# Reshaping a minibinder against a Bacteroidota HPt domain

A phenylalanine projecting from one of the target's helices lay at the heart of this site, in a nonpolar patch bordered by histidines and charged side chains. The target was an HPt domain-containing protein from Bacteroidota, and the sequence used may be just one domain of it. The binder was a 64-residue miniprotein.

Target sequence: MSDQGPDLSQLERLCRGDRNKMAAFIDQYLSDSPALFRMLEAACDSGDARALANAAHDLRPHVHFMGAKVLLDLLVTIDRDARQDPPVVRADLVKALLPMVSPLDKALRAVIHFDPGP

Starting binder: DEEDENYEFVFPVRRGDGIIYVVRVSKKLLYELFEADLRGDEEAVERILDRIWKMAEEIARRLQ

A model of the two together, with the target as the first chain:
Amino acid sequence: MSDQGPDLSQLERLCRGDRNKMAAFIDQYLSDSPALFRMLEAACDSGDARALANAAHDLRPHVHFMGAKVLLDLLVTIDRDARQDPPVVRADLVKALLPMVSPLDKALRAVIHFDPGP
Amino acid sequence: DEEDENYEFVFPVRRGDGIIYVVRVSKKLLYELFEADLRGDEEAVERILDRIWKMAEEIARRLQ
């Protein structure tokens, strides 16, 4: 199945096809997301529902604009469940999403790397 | 008091023999854009993007 790559059609519509504007959002994702995913993992490992919700919350716009819909849906559920009363730490969902991060990063780097050439 | 935390620009970077402009938005502004997009508020999306790109164009103009 070919659902592992980013779907950049939404970002492309928002940027009206301007690849430099698209690259700006992709660069921001690649710059900011590694620390956020580390915080998500650490919060999950420690059972800290509030930190887990906060990390998931901060990741949602990034992942949304990259069009990674499965990853976004997982983050939305993690965020929501961690804020319940009583809170629920969805370690099963965190474990499911983390392997998706490296392939997404590679696909996004290929997009921004493709234009400039060596 | 908190306006500084809403906006952040990062300068253009050189790629190959051209220059691209990297625009970074604050966490708060990125979330505002995200929420406007989710609720289908196209006018708010356009307004926020216009602000972002006008700031990026000013930076580009000064750096050429």
């Amino acid at each position: 199945m070919s659902d592992q790559g980013p779907d950049l059609s939404q970002l492309e519509r928002l940027c009206r096809g301007d690849r430099n504007k698209m690259a700006a959002f992709i660069d921001q994702y690649l710059s900011d997301s590694p620390a956020l995913f580390r915080m998500l993992e650490a919060a999950c490992d420690s059972g800290d529902a509030r930190a887990l919700a906060n990390a998931a919350h901060d990741l949602r716009p990034h992942v949304h604009f990259m069009g990674a819909k499965v990853l976004l849906d997982l983050l939305v559920t993690i965020d929501r469940d961690a804020r319940q009363d009583p809170p629920v730490v969805r370690a099963d969902l965190v474990k499911a999403l983390l392997p998706m991060v490296s392939p997404l990063d590679k696909a996004l780097r290929a997009v921004i790397h493709f234009d400039p050439g060596p | 008091d908190e306006e500084d935390e809403n906006y952040e620009f990062v300068f253009p970077v050189r790629r190959g023999d051209g220059i691209i402009y990297v625009v970074r938005v604050s966490k708060k502004l990125l979330y505002e854009l995200f929420e406007a997009d989710l609720r289908g508020d196209e006018e708010a999306v356009e307004r926020i993007l216009d602000r972002i790109w006008k700031m990026a164009e000013e930076i580009a103009r000064r750096l050429q």

In the starting model, the binder's helix 2 lay across target Phe25, Pro61 and Phe65. Helix 3 met Phe25 as well, and strand 2 ran past target Asn20, Asp27 and Gln28. Every structure and outcome here was predicted by computer, and none was measured at the bench.

## Round 1: W53E

Trp53, on the binder's helix 3, rested against target Lys21 and Phe25. With glutamate in its place, the design ranked about the same, and the starting sequence remained the current lead.

Glu53 formed a salt bridge with target Arg16, and the pose shifted. Binder Phe11 and Pro12 came onto target Phe25, while strand 2 lost its polar links to target Gln28 and Asp32. The new contacts may have offset the losses.

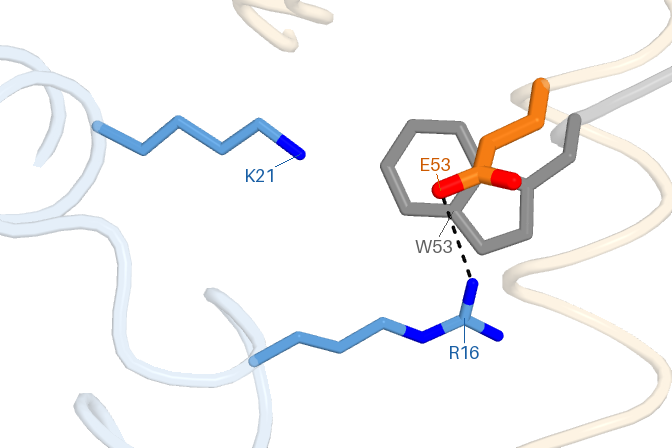
W53E near target Arg16 and Lys21, with the old binder laid onto the new pose, the old side chain gray, the new one orange and target residues blue. Throughout, dashed lines are the polar contacts of just the one model drawn; the text follows the consensus of the predictions, so the two can differ.

## Round 2: D1S, F11R and I20L

Binder Asp1, in a loop, and Phe11, on strand 1, had no consistent target partner; Ile20, on strand 2, touched target Asn20. The triple change ranked better and became the current lead.

Arg11 paired with target Asp27, Leu20 stayed on Asn20, and Ser1 remained uninvolved. Binder Val22 also settled against target Ala24. The new charge pair was a plausible contributor, but the changes came together and none could be credited alone.

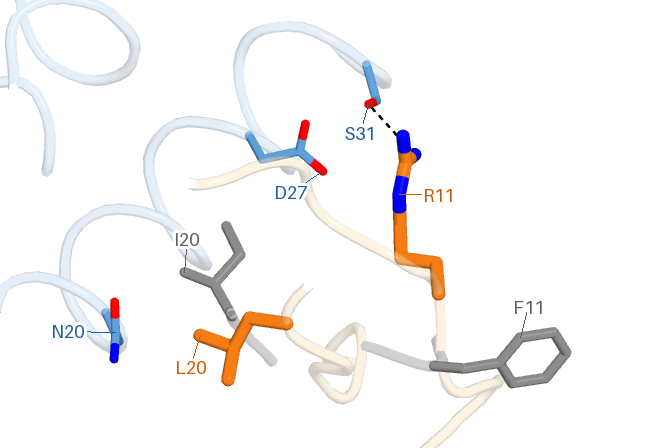
I20L and F11R with target Asn20, Asp27 and Ser31.

## Round 3: R24E, L38I and E46Q

Arg24 on strand 2 lay against target Gln28 and paired with Asp32, Leu38 on helix 2 grazed target His64, and Glu46 on helix 3 paired with target Arg16. The predicted effect of replacing them was neutral, and the changes were dropped.

Glu24 sat near the like charge of Asp32, Ile38 still only skimmed His64, and Gln46 hydrogen-bonded to Arg16. Binder Asp37 exchanged its hydrogen bond to target Gln10 for a salt bridge to Arg13, which perhaps compensated.

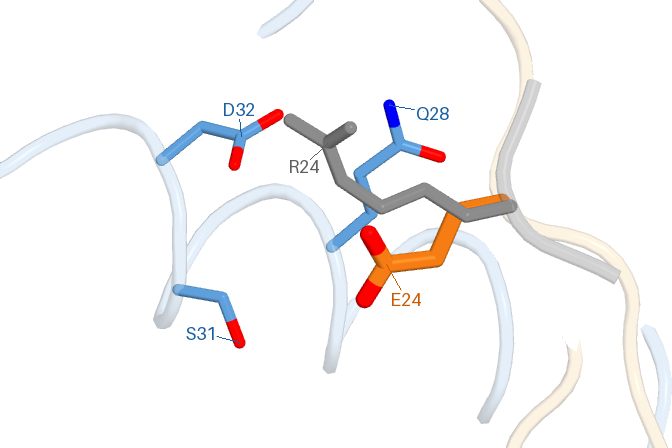
R24E with target Gln28, Ser31 and Asp32.

## Round 4: E46Q

This change by itself removed the charge from binder Glu46, the salt-bridge partner of target Arg16. The ranking held steady, and the current lead kept glutamate. Gln46 hydrogen-bonded to the same arginine, suggesting that a neutral polar partner was sufficient there.

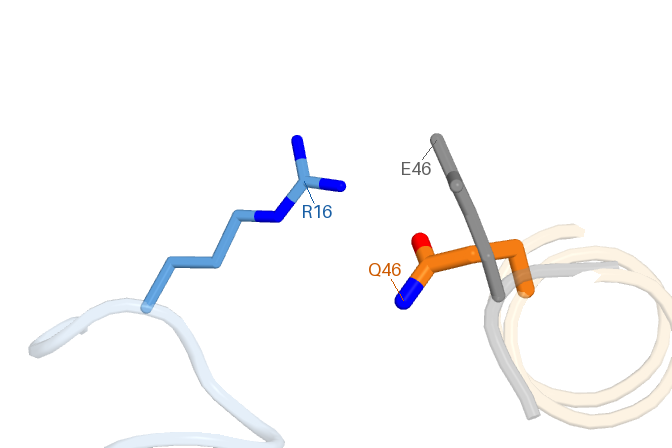
E46Q beside target Arg16.

## Round 5: E46D

Aspartate kept the charge that binder Glu46 offered target Arg16, on a side chain one carbon shorter. The modelled interaction was essentially unchanged, so Glu46 stayed. Asp46 still made the salt bridge, probably because a long, flexible arginine on a target loop could accommodate the difference in reach.

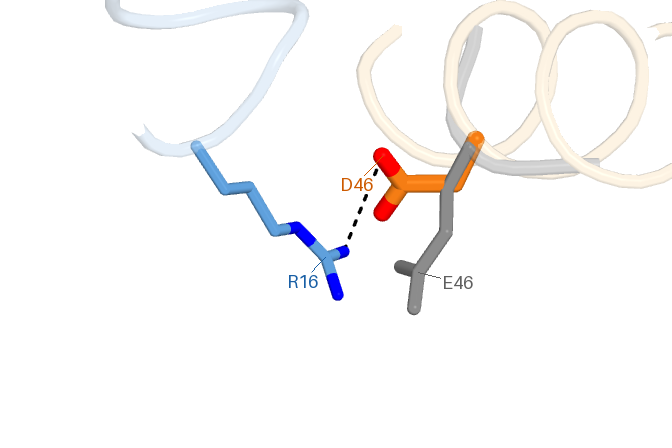
E46D beside target Arg16.

## Round 6: L38M and D50E

Binder Leu38 just brushed target His64, and Asp50 on helix 3 had no lasting contact. The variant ranked level with the current lead and was set aside. Met38 remained at the fringe of His64 and Glu50 found no partner, so the longer side chains apparently added nothing to the interface.

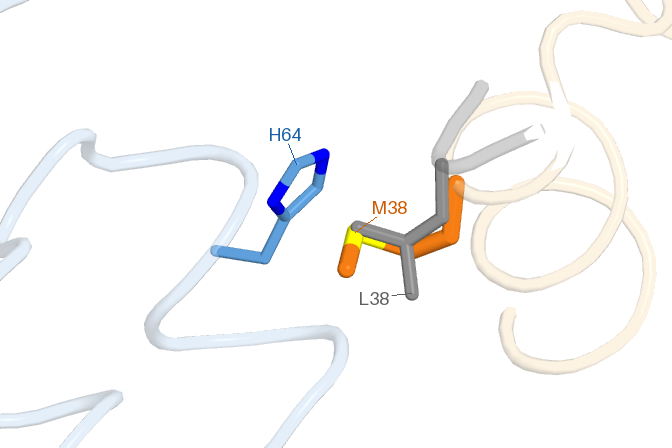
L38M beside target His64.

## Round 7: R15I, L20I and Y31M

Arg15 on strand 1 paired with target Asp115 but also lay near the positive charge of target Arg19. Leu20 touched target Asn20. Tyr31 on helix 2 leaned on target His57 and Pro61, hydrogen-bonding to the histidine's side chain and backbone. Together the replacements made little predicted difference and were not kept.

Ile15 touched target Ala23, Ile20 stayed on Asn20, and Met31 preserved the packing without the hydrogen bonds. Those polar contacts may have been worth little, or relief of the repulsion near Arg19 may have balanced their loss.

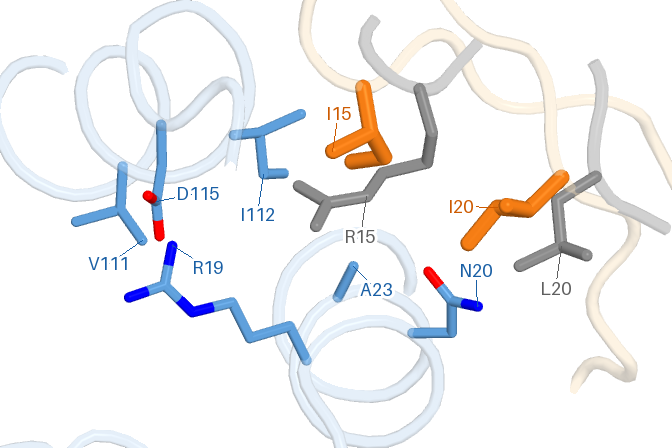
R15I and L20I with target residues including Arg19, Asn20, Ala23 and Asp115.

## Round 8: R11H and L20I

Binder Arg11 held the salt bridge to target Asp27, and Leu20 lay against target Asn20. After both were changed, the design ranked much as before, leaving the current lead in place.

His11 made no steady contact, while Ile20 still met Asn20. Losing the salt bridge at no evident cost cautioned against treating it as the explanation for round 2.

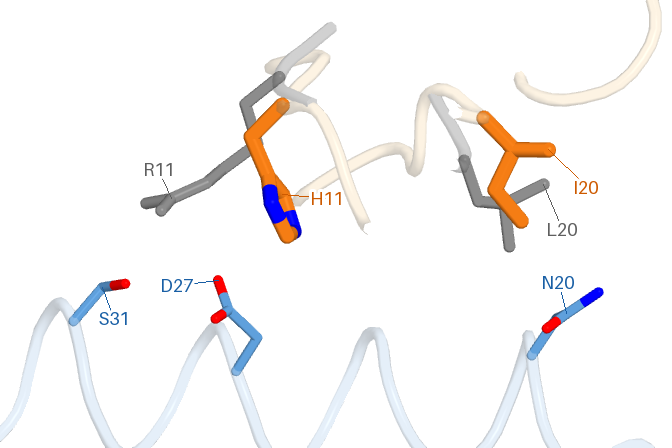
L20I and R11H with target Asn20, Asp27 and Ser31.

## Round 9: L33A

Leu33, on the binder's helix 2, spanned target Phe25 and Phe65. Trimming it to alanine made the modelled interaction weaker, and leucine was retained.

Ala33 reached only Phe65, and neighbouring binder Leu30 also lost touch with Phe25. A methyl group was probably too small to fill the space against both aromatic rings.

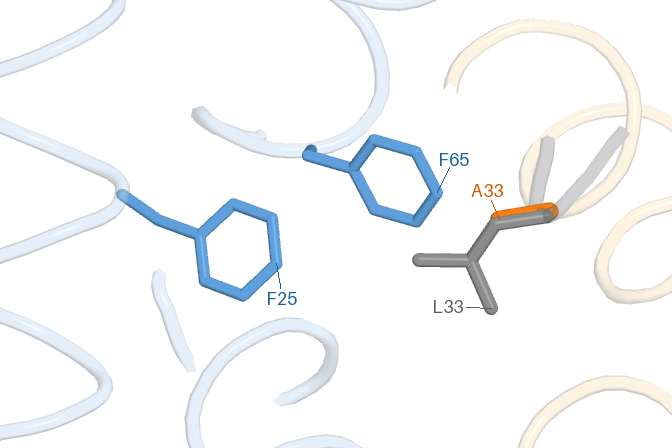
L33A with target Phe25 and Phe65.

## Round 10: K27P, L30R and Y31M

All these changes fell on helix 2. Binder Lys27 paired with target Asp58, Leu30 nestled among target Phe25, Pro61, His62 and Phe65, and Tyr31 engaged target His57 and Pro61. The predicted effect was negative, and the set was discarded.

Pro27 had no stable partner, Arg30 hydrogen-bonded to His62 but left both phenylalanines, and Met31 kept only its packing. Since Y31M had been tolerated in round 7, the likelier causes were a charge in the nonpolar patch or a proline that removed a salt bridge and constrained the helix. Their effects could not be separated.

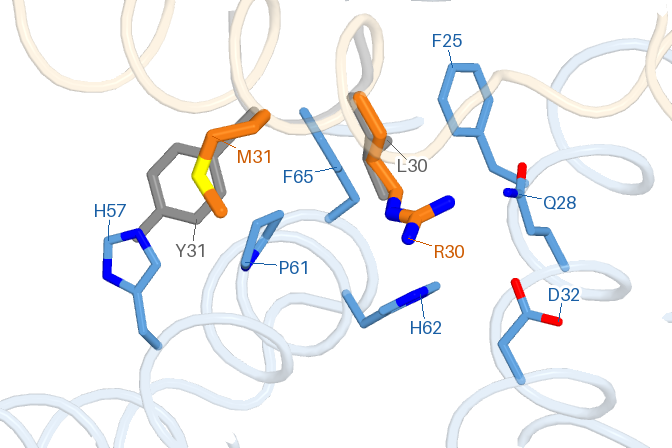
L30R and Y31M with target residues including Phe25, His57, Pro61, His62 and Phe65.

## Round 11: Y31S

Serine replaced binder Tyr31, whose ring covered target His57 and Pro61 while its hydrogen bonds engaged His57. The ranking scarcely moved, and the current lead kept tyrosine.

Ser31 made only glancing contact with Pro61. Well connected as the tyrosine looked, it seemed to contribute little, perhaps because water could satisfy the same polar groups.

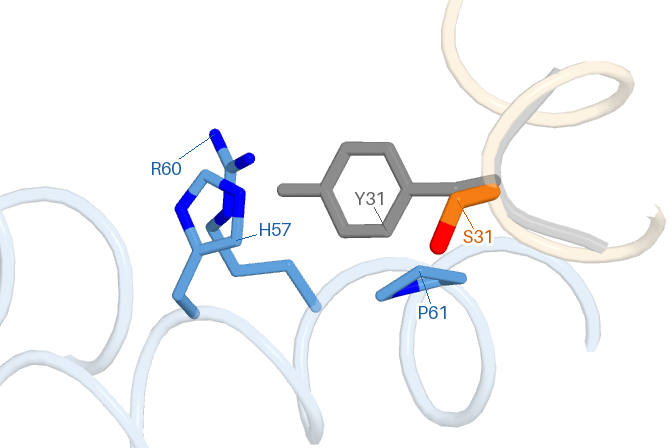
Y31S with target His57, Arg60 and Pro61.

## Round 12: V22L

In the current lead, Val22 on strand 2 touched target Ala24. With leucine there, the modelled interaction got stronger, and the change was carried forward.

Leu22 kept Ala24 and also reached target Ala23, Asp27 and Phe114. As the only change, it could take the credit. Its extra length probably filled a gap between the target helix and the loop bearing Phe114.

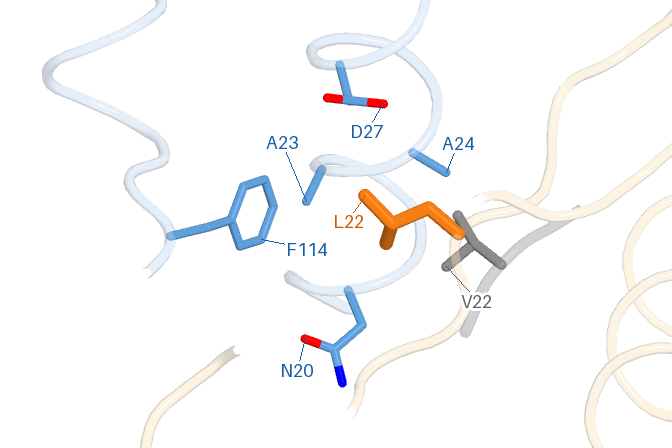
V22L with target Asn20, Ala23, Ala24, Asp27 and Phe114.

## Round 13: F34D

The ring of binder Phe34, on helix 2, lay against target Arg60, Pro61, His64 and Phe65. The aspartate variant ranked far worse and was rejected.

Asp34 still touched Pro61 and Phe65 and hydrogen-bonded to His64, but no longer met Arg60. Binder Asp37 lost its own bond to His64, while Leu38 moved against that histidine. Most likely these new contacts could not repay the cost of removing a broad ring and putting a carboxylate against nonpolar surface.

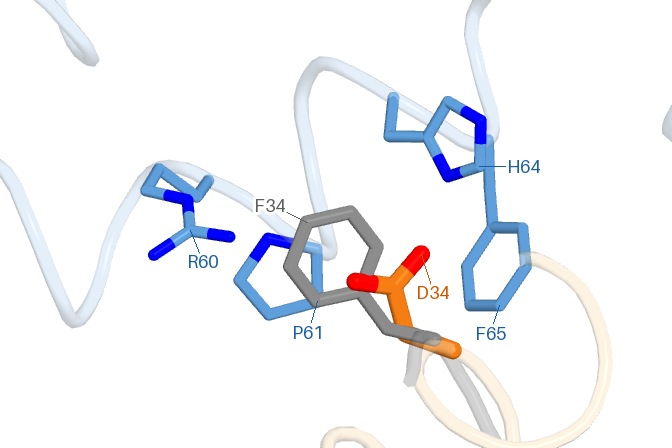
F34D with target Arg60, Pro61, His64 and Phe65.

## Round 14: R15E

By now binder Arg15 hydrogen-bonded to target Asn20 and lay along Phe114. Reversing its charge had no appreciable predicted effect, and arginine stayed. Glu15 lost the hydrogen bond but kept the Phe114 contact, suggesting that charge mattered little at this position.

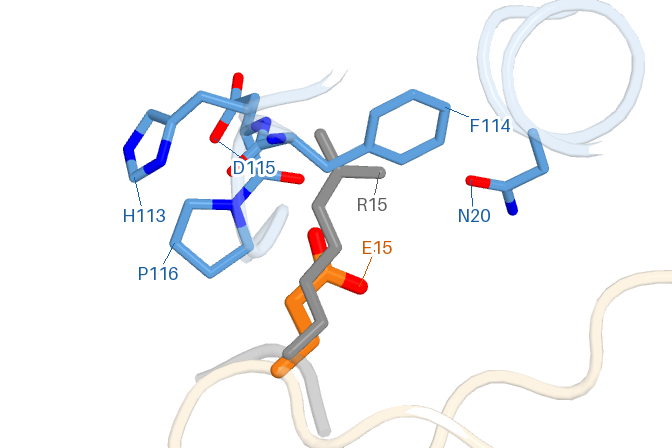
R15E with target Asn20, His113, Phe114, Asp115 and Pro116.

## Round 15: L33I

Binder Leu33, resting on target Phe25 and Phe65, was exchanged for its isomer. The design ranked worse, so the current lead was unchanged.

Ile33 touched both rings, so the contacts did not explain the drop. Isoleucine branches closer to the backbone and may have fitted less snugly or suited the helix less well. Taken with L33A, this pointed to a need for leucine's shape as well as its bulk.

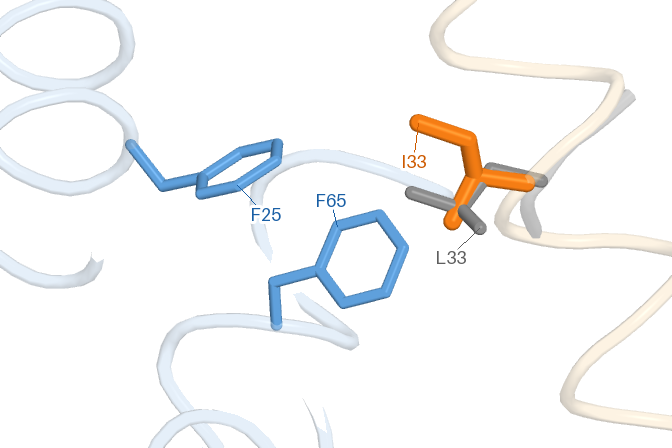
L33I with target Phe25 and Phe65.

## Round 16: R11K and A60V

Arg11 on strand 1 paired with target Asp27, whereas Ala60 on helix 3 had no regular target contact. The predicted effect was positive, and both changes entered the current lead.

Lys11 kept the salt bridge, packed against Asp27 and added a hydrogen bond to target Ser31. Val60 stayed out of the interface. A closer fit by lysine was the visible explanation, although an effect of valine within the binder could not be excluded.

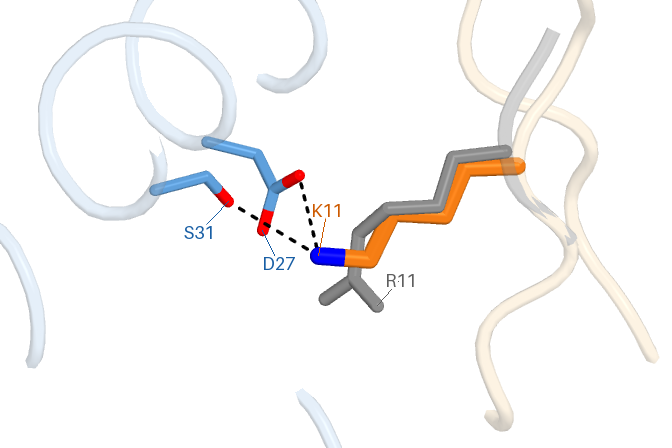
R11K with target Asp27 and Ser31.

## Round 17: D4P, V10L and V25A

Neither Asp4 on helix 1 nor Val10 on strand 1 consistently touched the target, while Val25 on strand 2 hydrogen-bonded through its backbone to target Gln28. The modelled interaction became far weaker, and none of the changes was kept.

Ala25 preserved the backbone bond, and Pro4 and Leu10 gained no partners. Binder Arg15 slipped off target Phe114, but that hardly accounted for so large a drop. The changes may have disturbed the binder's own fold, with no single one identifiable as the cause.

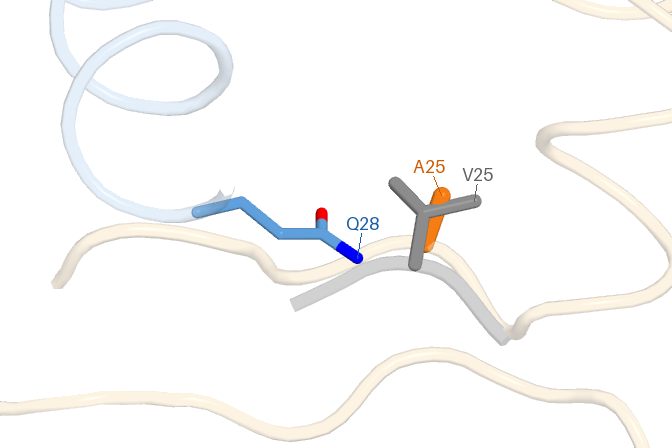
V25A beside target Gln28.

## The resulting design

The best design was the one from round 16, differing from the start by D1S, F11K, I20L, V22L and A60V. It ranked far better than the starting binder, and its interface was predicted with confidence.

Final binder: SEEDENYEFVKPVRRGDGILYLVRVSKKLLYELFEADLRGDEEAVERILDRIWKMAEEIVRRLQ

The contacts of helices 2 and 3 were largely preserved, while the strands now engaged the target's C-terminal loop. Binder Val13, Arg15, Leu20 and Leu22 gathered around target Phe114, and binder Arg14 made a backbone-to-backbone hydrogen bond with target Asp115.

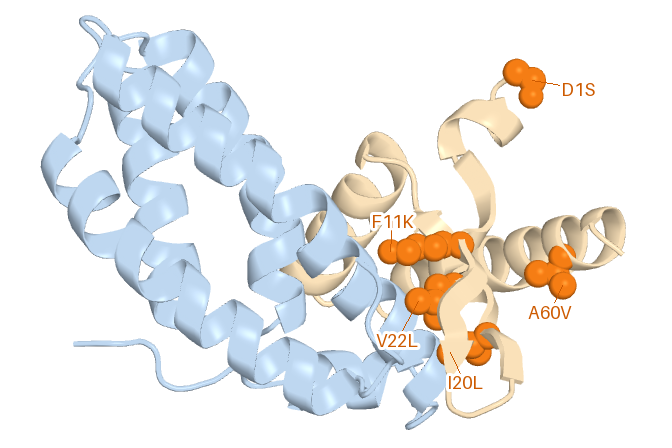
The whole final complex, with the target pale blue, the binder pale orange and side chains that differ from the start as orange spheres.

## What this target wants from a binder

The predictions favored well-fitted nonpolar side chains on helix 2, over target Phe25, Pro61 and Phe65. Binder position 33 preferred leucine to both alanine and isoleucine, and position 34 strongly preferred phenylalanine to aspartate. Leu30 probably belonged to the same core, though it was only changed alongside other residues.

On the strands, the predictions favored leucine at binder position 22, long enough to link target Ala23 and Ala24 with Phe114. Lysine at position 11, facing target Asp27 and Ser31, was favored in combination with Val60. Binder positions 15, 31, 38 and 46 were permissive, and several salt bridges and hydrogen bonds could be lost at little predicted cost.

The things to avoid were charge in the nonpolar patch and a smaller or β-branched residue at position 33. More tentatively, the predictions also argued against prolines in the helices and against repacking strand residues that may support the binder's fold.